The starting design is a 64-residue helical minibinder with no reliably predicted position on its target, fibrinogen-like protein 1. Every structure and binding effect here is computed, and none is measured.

Target sequence: FVRADCSEVFADDNVASGLYVIRPDGSHTALTVYCDMNNGGGWTVFQRRKDGKESFDRAWLEYKHGFGDLYSPNGEFWLGNKPLHDLTSQGNHDLRIEMEDFEGNQRYAEYKNFKLDDEKDQYQLHVGEYTGNAGDALADMNGGDVENDGRCIRHSKSGWWFSRCDSGNLNGHYYKGPYQAMADDGVVWYTWHGWWYSIKSVVMMVRAADRDHPPPANAA

Starting design: PSVDPLAPYLSPEQVEEFERILREIVEIDDLQEWRRRVDEADEKLPLRLHRMFLQIVIRYKEER

In silico complex, binder last:
């Protein structure tokens, strides 16, 4: 009856991006999510940055359950590590990250085999094969020799997995481009803009990889 | 004053070099100058170590 994710919403011919109610398999509660129906449709958005109105300097429980303004089209939010774990535990998922800088340039990164462990494993991030034009700032380059073993120094205000040895932190403090903080605490994707430039817009989303998605197949 | 988190990935000669670089950067008060020195040091490191070195620098600058 209720769709398990935005991929199923899209498969029911809902082609407009917007808010939908889903219930991931094995979840006892429905949740409202933003579905992005561009790029083949079926993307469940779990993070948005746009204007810095929402603080991302949050505690563990807030990151677990989510925070921010999901209901505004430009609202900034974090869906929650628990819902995200529930979503991505339903099968294999792709991660897509769309970014825009203050000059209007757009870049993206995609990862195969995105997975978030449960809370007892501290919602540890796993990603596979990278594609895109923003460069691979995530864990596969950093995780092989430098892992979540406690040797990474924590200076991020995001309070989450981007604060470890990754070369990105998309949950950082919102600055407007170049910034003067002592720490590298902006909205950072190192392989694109280095440490000292905070990105204007970020959208992070996941999609089931084991379901049919029309682009490129369906768009043909 | 040590680069211990980096040491498993560096030769002994590189450890000494980066400890010298760290000591120099910690003494720099000008924000833009020590950022420039970090960026220079990064050129001598694989990408996967850039954040680790930066966090070491920030830690020692905060302790100074």
């Amino acid at each position: 009856f209720v769709r398990a994710d935005c991929s199923e919403v899209f498969a029911d011919d809902n082609v407009a991006s917007g808010l939908y109610v889903i219930r991931p398999d094995g979840s006892h509660t429905a949740l409202t999510v933003y579905c992005d129906m561009n790029n083949g449709g079926g993307w469940t958005v779990f993070q948005r940055r746009k204007d810095g109105k929402e603080s991302f300097d949050r505690a563990w429980l807030e990151y677990k359950h989510g925070f921010g303004d999901l209901y505004s089209p430009n609202g900034e939010f974090w869906l929650g590590n628990k819902p995200l774990h529930d979503l991505t535990s339903q099968g294999n998922h792709d991660l897509r990250i769309e970014m825009e800088d203050f000059e209007g340039n757009q870049r993206y990164a995609e990862y195969k085999n995105f997975k978030l462990d449960d809370e007892k494993d501290q919602y540890q991030l796993h990603v596979g094969e990278y594609t895109g034009n923003a460069g691979d700032a995530l864990a596969d380059m950093n995780g092989g020799d430098v892992e979540n073993d406690g040797r990474c120094i924590r200076h991020s205000k995001s309070g989450w997995w981007f604060s470890r040895c990754d070369s990105g932190n998309l949950n950082g403090h919102y600055y407007k481009g170049p910034y003067q903080a002592m720490a590298d605490d902006g909205v950072v994707w190192y392989t694109w803009h280095g440490w000292w430039y905070s990105i204007k817009s970020v959208v992070m989303m996941v999609r089931a990889a084991d379901r049919d998605h029309p682009p490129p197949a369906n768009a043909a | 004053p040590s680069v211990d988190p980096l040491a498993p990935y560096l030769s002994p000669e590189q450890v000494e070099e980066f400890e010298r670089i760290l000591r120099e950067i910690v003494e720099i008060d000008d924000l833009q100058e020590w950022r420039r020195r970090v960026d220079e040091a990064d050129e001598k490191l694989p990408l996967r170590l850039h954040r680790m070195f930066l966090q070491i620098v920030i830690r020692y600058k905060e302790e100074r």

Each round makes substitutions in the best binder so far, called the reference.

Problem: What's the likely effect of R35W?

Solution: Likely a loss in binding, so the starting design remains the reference. Neither arginine nor tryptophan at this helix 3 position gives a dependable placement, so contacts cannot explain the loss.

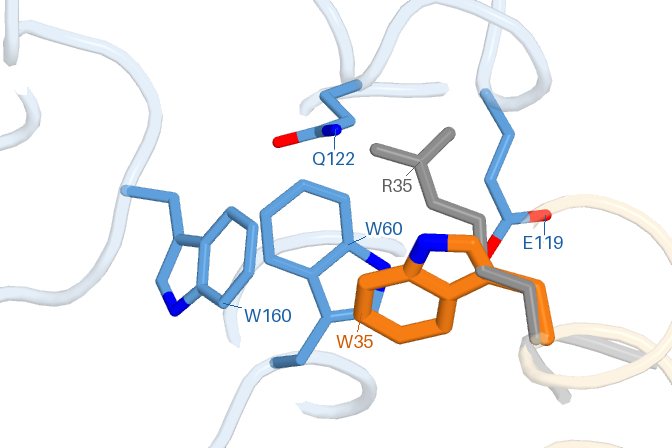
R35W near target Trp60 and Trp160, with the old binder overlaid on the new pose, the old side chain gray, the new orange and target residues blue. Each close-up shows one of several predicted models, with close polar atoms joined by dashes; the description keeps to bonds found in a majority of the models.

Problem: Would ordering E62L give us a better binder?

Solution: No, an equivalent one is predicted, and binder Glu62 stays. Removing this charge from helix 4 leaves the placement unresolved.

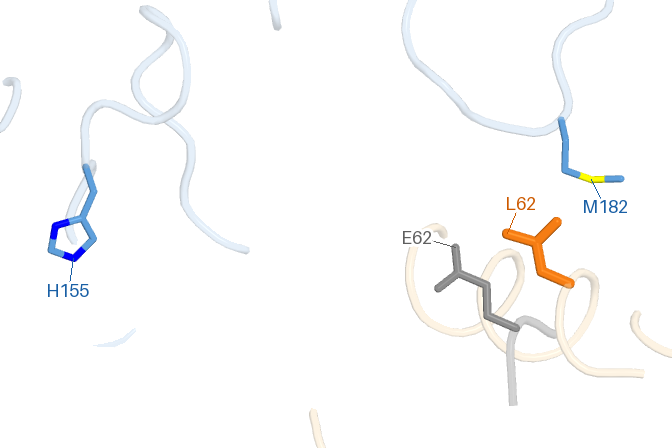
E62L with target His155 and Met182.

Problem: How does R35H compare with the reference in affinity?

Solution: It is predicted to outperform the reference, and replaces it. The binder now has a defined seat, its His35 resting against target Gln180 and Trp196 and hydrogen bonding to the backbone of target Ala181. A compact ring that can both pack and hydrogen bond seems to suit these loops.

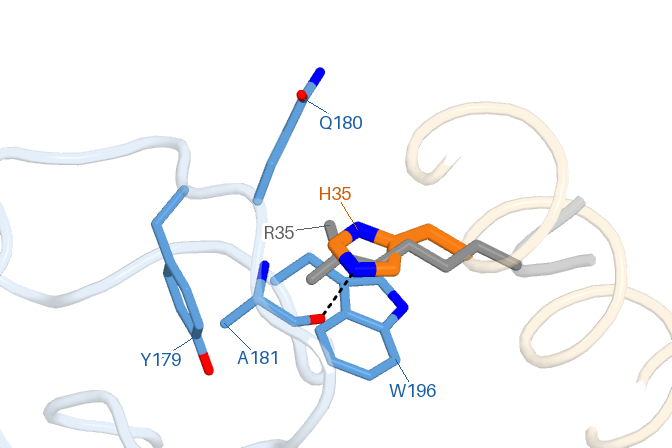
R35H with target Gln180, Ala181 and Trp196.

Problem: Is M52R predicted to bind more strongly?

Solution: No, it appears comparable and is not kept. In helix 4, binder Met52 grazes target Val146 and Arg164, whereas arginine lies against target Glu147. The charges are complementary, but the contact brings no evident gain.

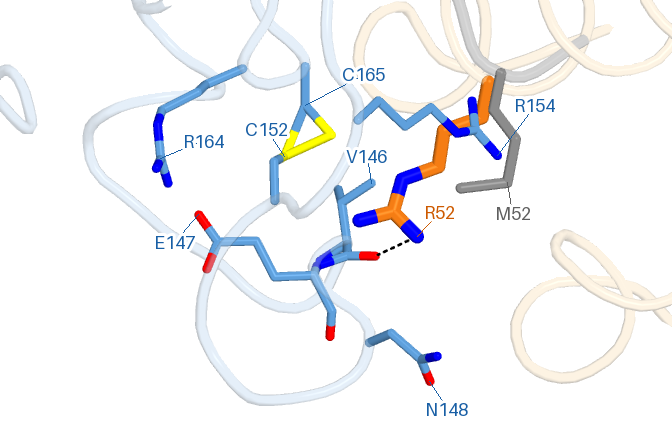
M52R with target Val146, Glu147 and Arg164.

Problem: What's the likely effect of D39F+D42L?

Solution: Likely a large loss in binding. In helix 3, binder Asp39 hydrogen bonds to target Trp196, and binder Asp42 to target Tyr190 and Trp195. Nonpolar side chains cannot supply these bonds, which may be why the placement becomes uncertain, though neither substitution can be blamed alone.

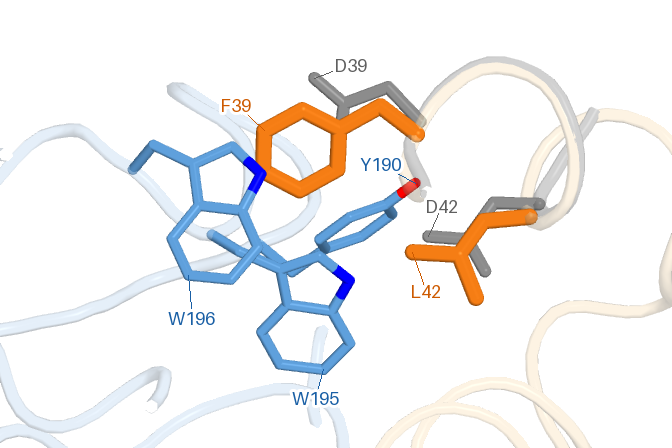
D39F+D42L overlaid on the earlier pose, with target Tyr190, Trp195 and Trp196.

Problem: Would Q55N give us a better binder?

Solution: Yes, a far better one by prediction, and it becomes the reference. In helix 4, binder Gln55 hydrogen bonds to target Asp184, while the shorter asparagine bonds to the backbone of target Arg164. Binder His35 gains packing against target Ala181, although binder Tyr9, Val38 and Arg51 lose packing against target Val146, Trp196 and Asp166, respectively. The shorter amide may let the binder settle more favorably.

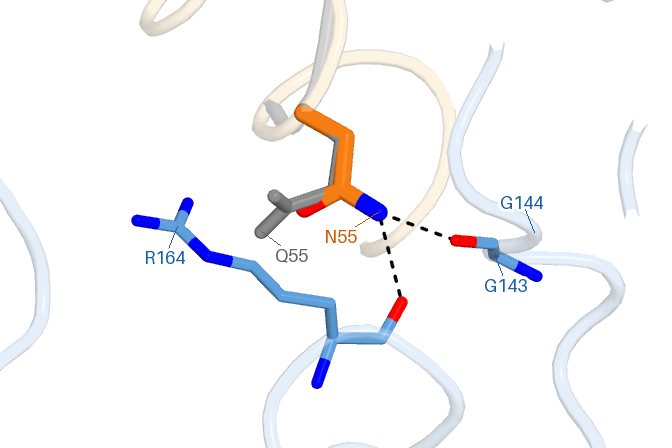
Q55N with target Gly143, Gly144 and Arg164, the old binder overlaid on the new pose.

Problem: How does L54W compare with the reference?

Solution: Its predicted affinity falls far short. Binder Leu54, in helix 4, nestles against target Asp184, Trp195 and Trp196. Tryptophan is probably too bulky for that space, and the variant has no reliable placement.

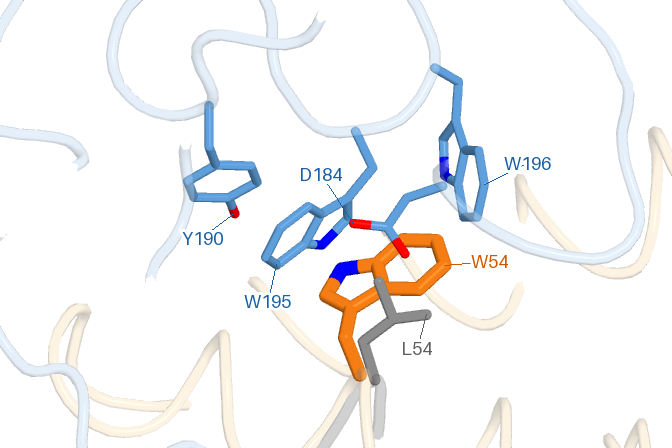
L54W overlaid on the earlier pose, with target Asp184, Trp195 and Trp196.

Problem: Is Q32T+N55I predicted to bind more strongly?

Solution: No, it appears to bind much more weakly. Binder Thr32 hydrogen bonds to target Gln180, which glutamine only brushes, and binder Val38 regains contact with target Trp196. Binder Ile55, however, touches target Arg164 without asparagine's bond to its backbone. That loss plausibly outweighs the gains, but the substitutions are not tested separately.

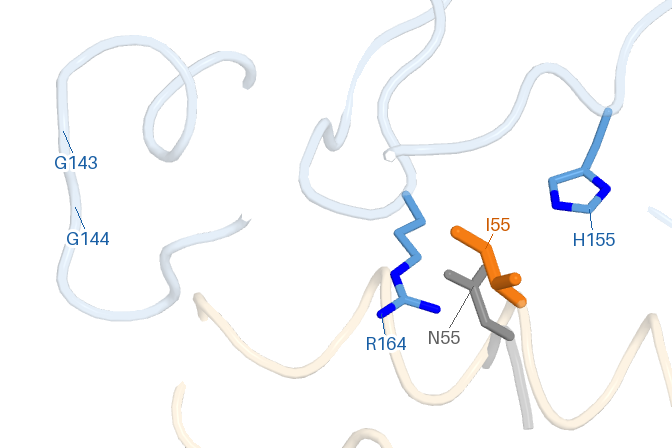
N55I with target Gly143, Gly144 and Arg164.

Problem: What's the likely effect of H35Q?

Solution: Likely a large loss in binding, with the placement now uncertain. Binder His35 fits against target Gln180, Ala181 and Trp196, bonding to the Ala181 backbone and, through its own backbone, to Trp196. Glutamine can hydrogen bond too, but presumably lacks the ring's fit.

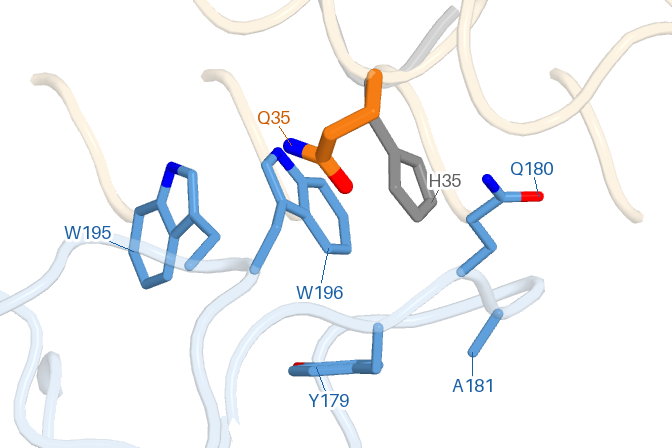
H35Q overlaid on the earlier pose, with target Gln180, Ala181 and Trp196.

Problem: Would ordering D39V+H50Y give us a better binder?

Solution: No, a far worse one is predicted, with no settled position. Valine removes the binder carboxylate that bonds to target Trp196. Tyrosine may also crowd the spot where binder His50, in helix 4, touches and hydrogen bonds to target Tyr190. Either or both could be responsible.

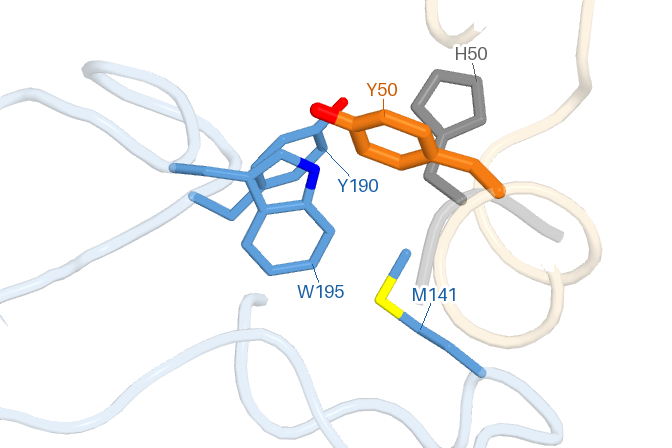
H50Y overlaid on the earlier pose, with target Met141, Tyr190 and Trp195.

Problem: How does W34I compare with the reference?

Solution: It falls far short in computed affinity. Binder Trp34, in helix 3, lays its broad ring against target Met182 and Trp196. Isoleucine probably cannot cover the same nonpolar surface, and the binder's position becomes unclear.

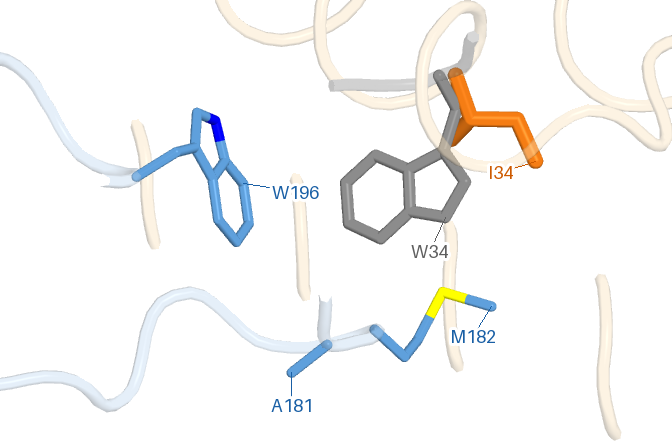
W34I with target Ala181, Met182 and Trp196.

Problem: Is L54V+R59E predicted to bind more strongly?

Solution: No, it appears to bind more weakly. Binder Val54 keeps leucine's contacts with target Trp195 and Trp196 but not Asp184, while binder position 59 makes no lasting contact either way. The binder shifts: its His35 bonds to the backbone of target Tyr179, its Val38 meets target Trp196, and its Asp42 loses the bond to target Tyr190. Valine may underfill the site, though the charge reversal could also matter.

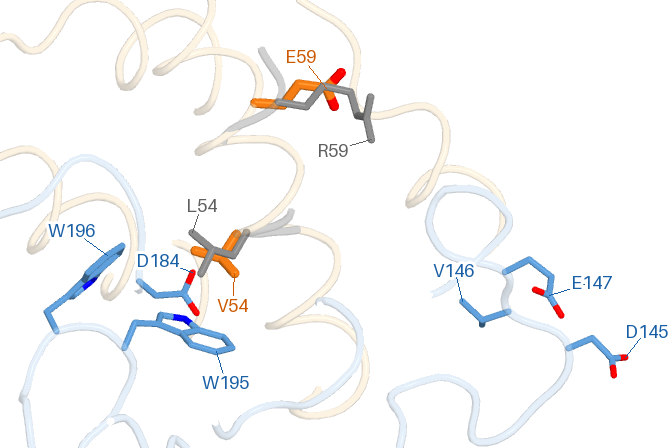
L54V+R59E with target Glu147, Asp184, Trp195 and Trp196.

Problem: What's the likely effect of L31Y?

Solution: Likely a large loss in binding. Binder Leu31, in helix 3, lies along target Gln180, Ala181 and Met182. The larger, stiffer tyrosine may not fit this loop, and no trustworthy placement emerges.

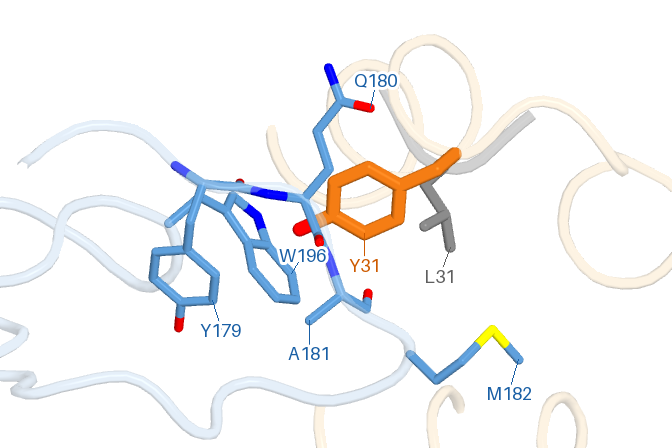
L31Y overlaid on the earlier pose, with target Gln180, Ala181 and Met182.

Problem: Would R59Y give us a better binder?

Solution: No, an equivalent one is expected, and binder Arg59 stays. Neither side chain at this helix 4 position engages the target consistently, which probably explains the indifference.

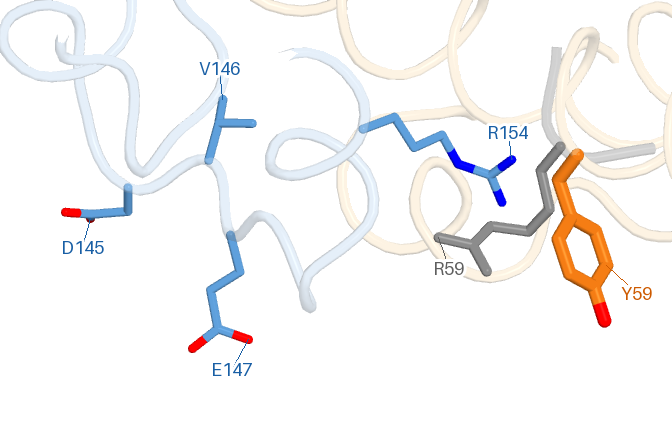
R59Y with target Asp145, Val146 and Glu147.

Problem: How does L47A compare with the reference?

Solution: It matches the reference closely in predicted affinity and is not kept. Binder Leu47, in helix 4, leans on target Tyr190, whereas alanine merely skims target Met141. Binder Asp42 also loses its bond to that tyrosine, so both contacts seem dispensable here.

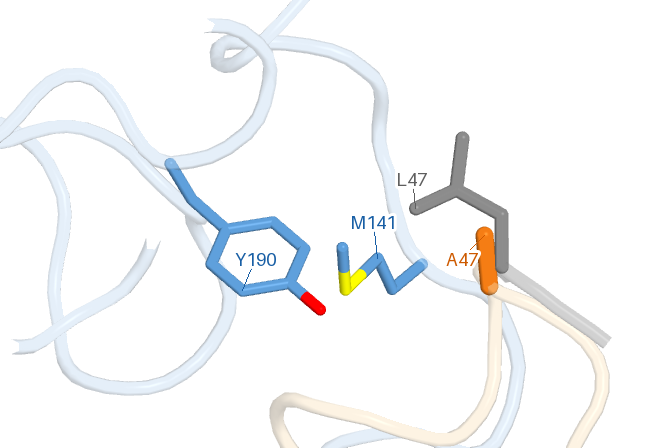
L47A with target Met141 and Tyr190.

Problem: Is H35M predicted to bind more strongly?

Solution: No, it appears to bind far more weakly. Methionine still touches target Gln180 and Trp196, but histidine's hydrogen bonds and its contact with target Ala181 disappear. Elsewhere, binder Val38 meets target Trp196 and binder Asp42 loses its bond to target Tyr190. Packing alone seems insufficient at position 35.

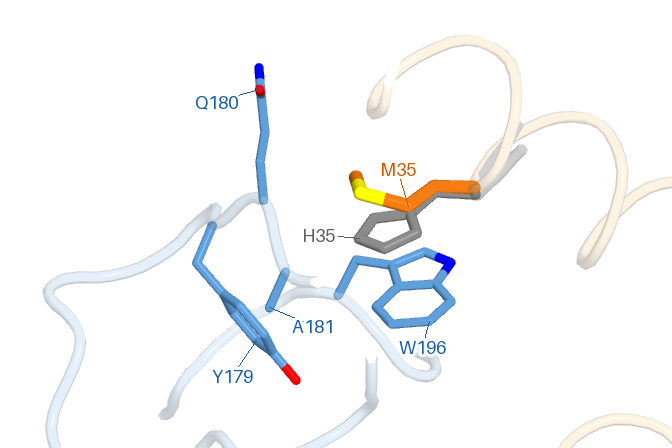
H35M with target Gln180, Ala181 and Trp196.

Problem: What's the likely effect of H35I?

Solution: Likely a large loss in binding. Branched, nonpolar isoleucine offers neither histidine's flat ring nor a side-chain bond to the backbone of target Ala181, which may explain why the binder finds no clear seat.

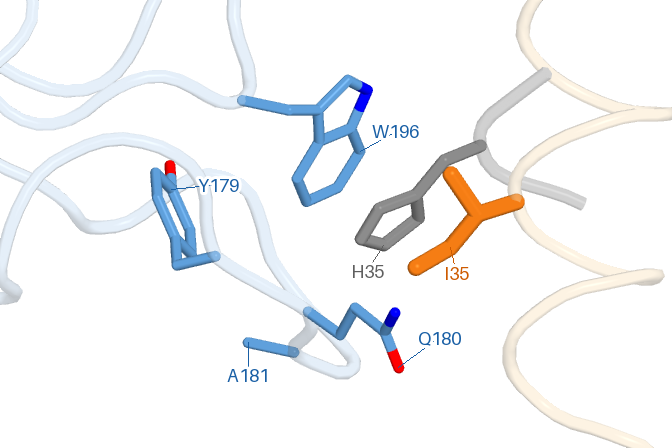
H35I with target Gln180, Ala181 and Trp196.

Problem: Would ordering H50R+M52R give us a better binder?

Solution: Yes, a better one is predicted, and it becomes the reference. Binder Arg50 preserves histidine's packing and hydrogen bond with target Tyr190. Binder Arg52 trades methionine's glancing contact with target Asn142 for a salt bridge to target Glu147. The bridge may help, but M52R alone makes no real difference on an earlier reference, so the credit belongs to the pair.

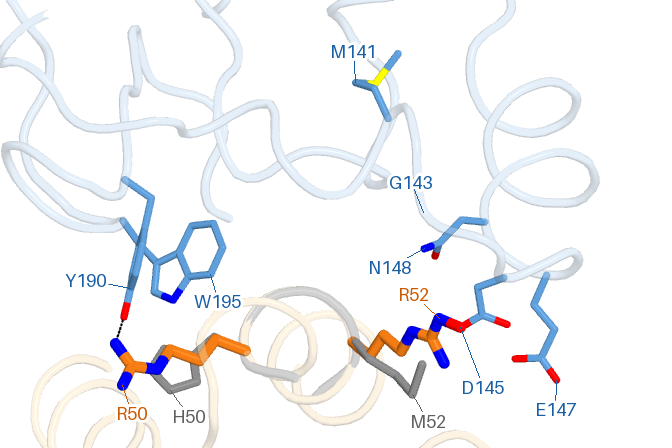
H50R+M52R with target Glu147, Tyr190 and Trp195.

The best design overall carries R35H+H50R+M52R+Q55N. It has a confidently modelled interface and is predicted to bind far better than the start.

Final design: PSVDPLAPYLSPEQVEEFERILREIVEIDDLQEWHRRVDEADEKLPLRLRRRFLNIVIRYKEER

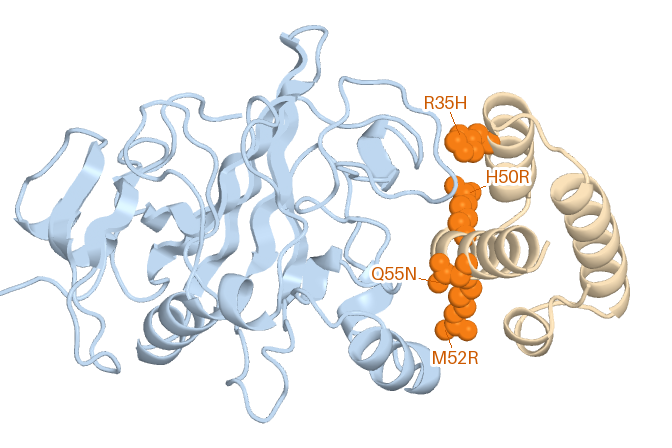
The final complex, with the target pale blue, the binder pale orange and side chains that differ from the start as orange spheres.

So what does this target want? The predictions favor two binder helices gathered around target Trp195, Trp196 and the loop from Gln180 to Asp184. On binder helix 3, they favor Leu31 and Trp34 for nonpolar packing, and His35 for a compact ring that also hydrogen bonds. Binder Asp39 and Asp42 accept hydrogen bonds from the target's aromatic side chains, though they are tested only in paired substitutions.

On binder helix 4, the predictions favor a medium-sized Leu54, a short Asn55 amide reaching the target backbone, and Arg50 together with Arg52. Binder Arg51 forms a salt bridge with target Asp184 and binder Ile58 touches target Ala183, but neither is varied. Binder positions 47 and 59 look more forgiving. The changes to avoid, by prediction, are replacing His35, enlarging Leu31 or Leu54, shrinking Trp34 and, less certainly, exchanging the binder's other hydrogen-bonding side chains for nonpolar ones.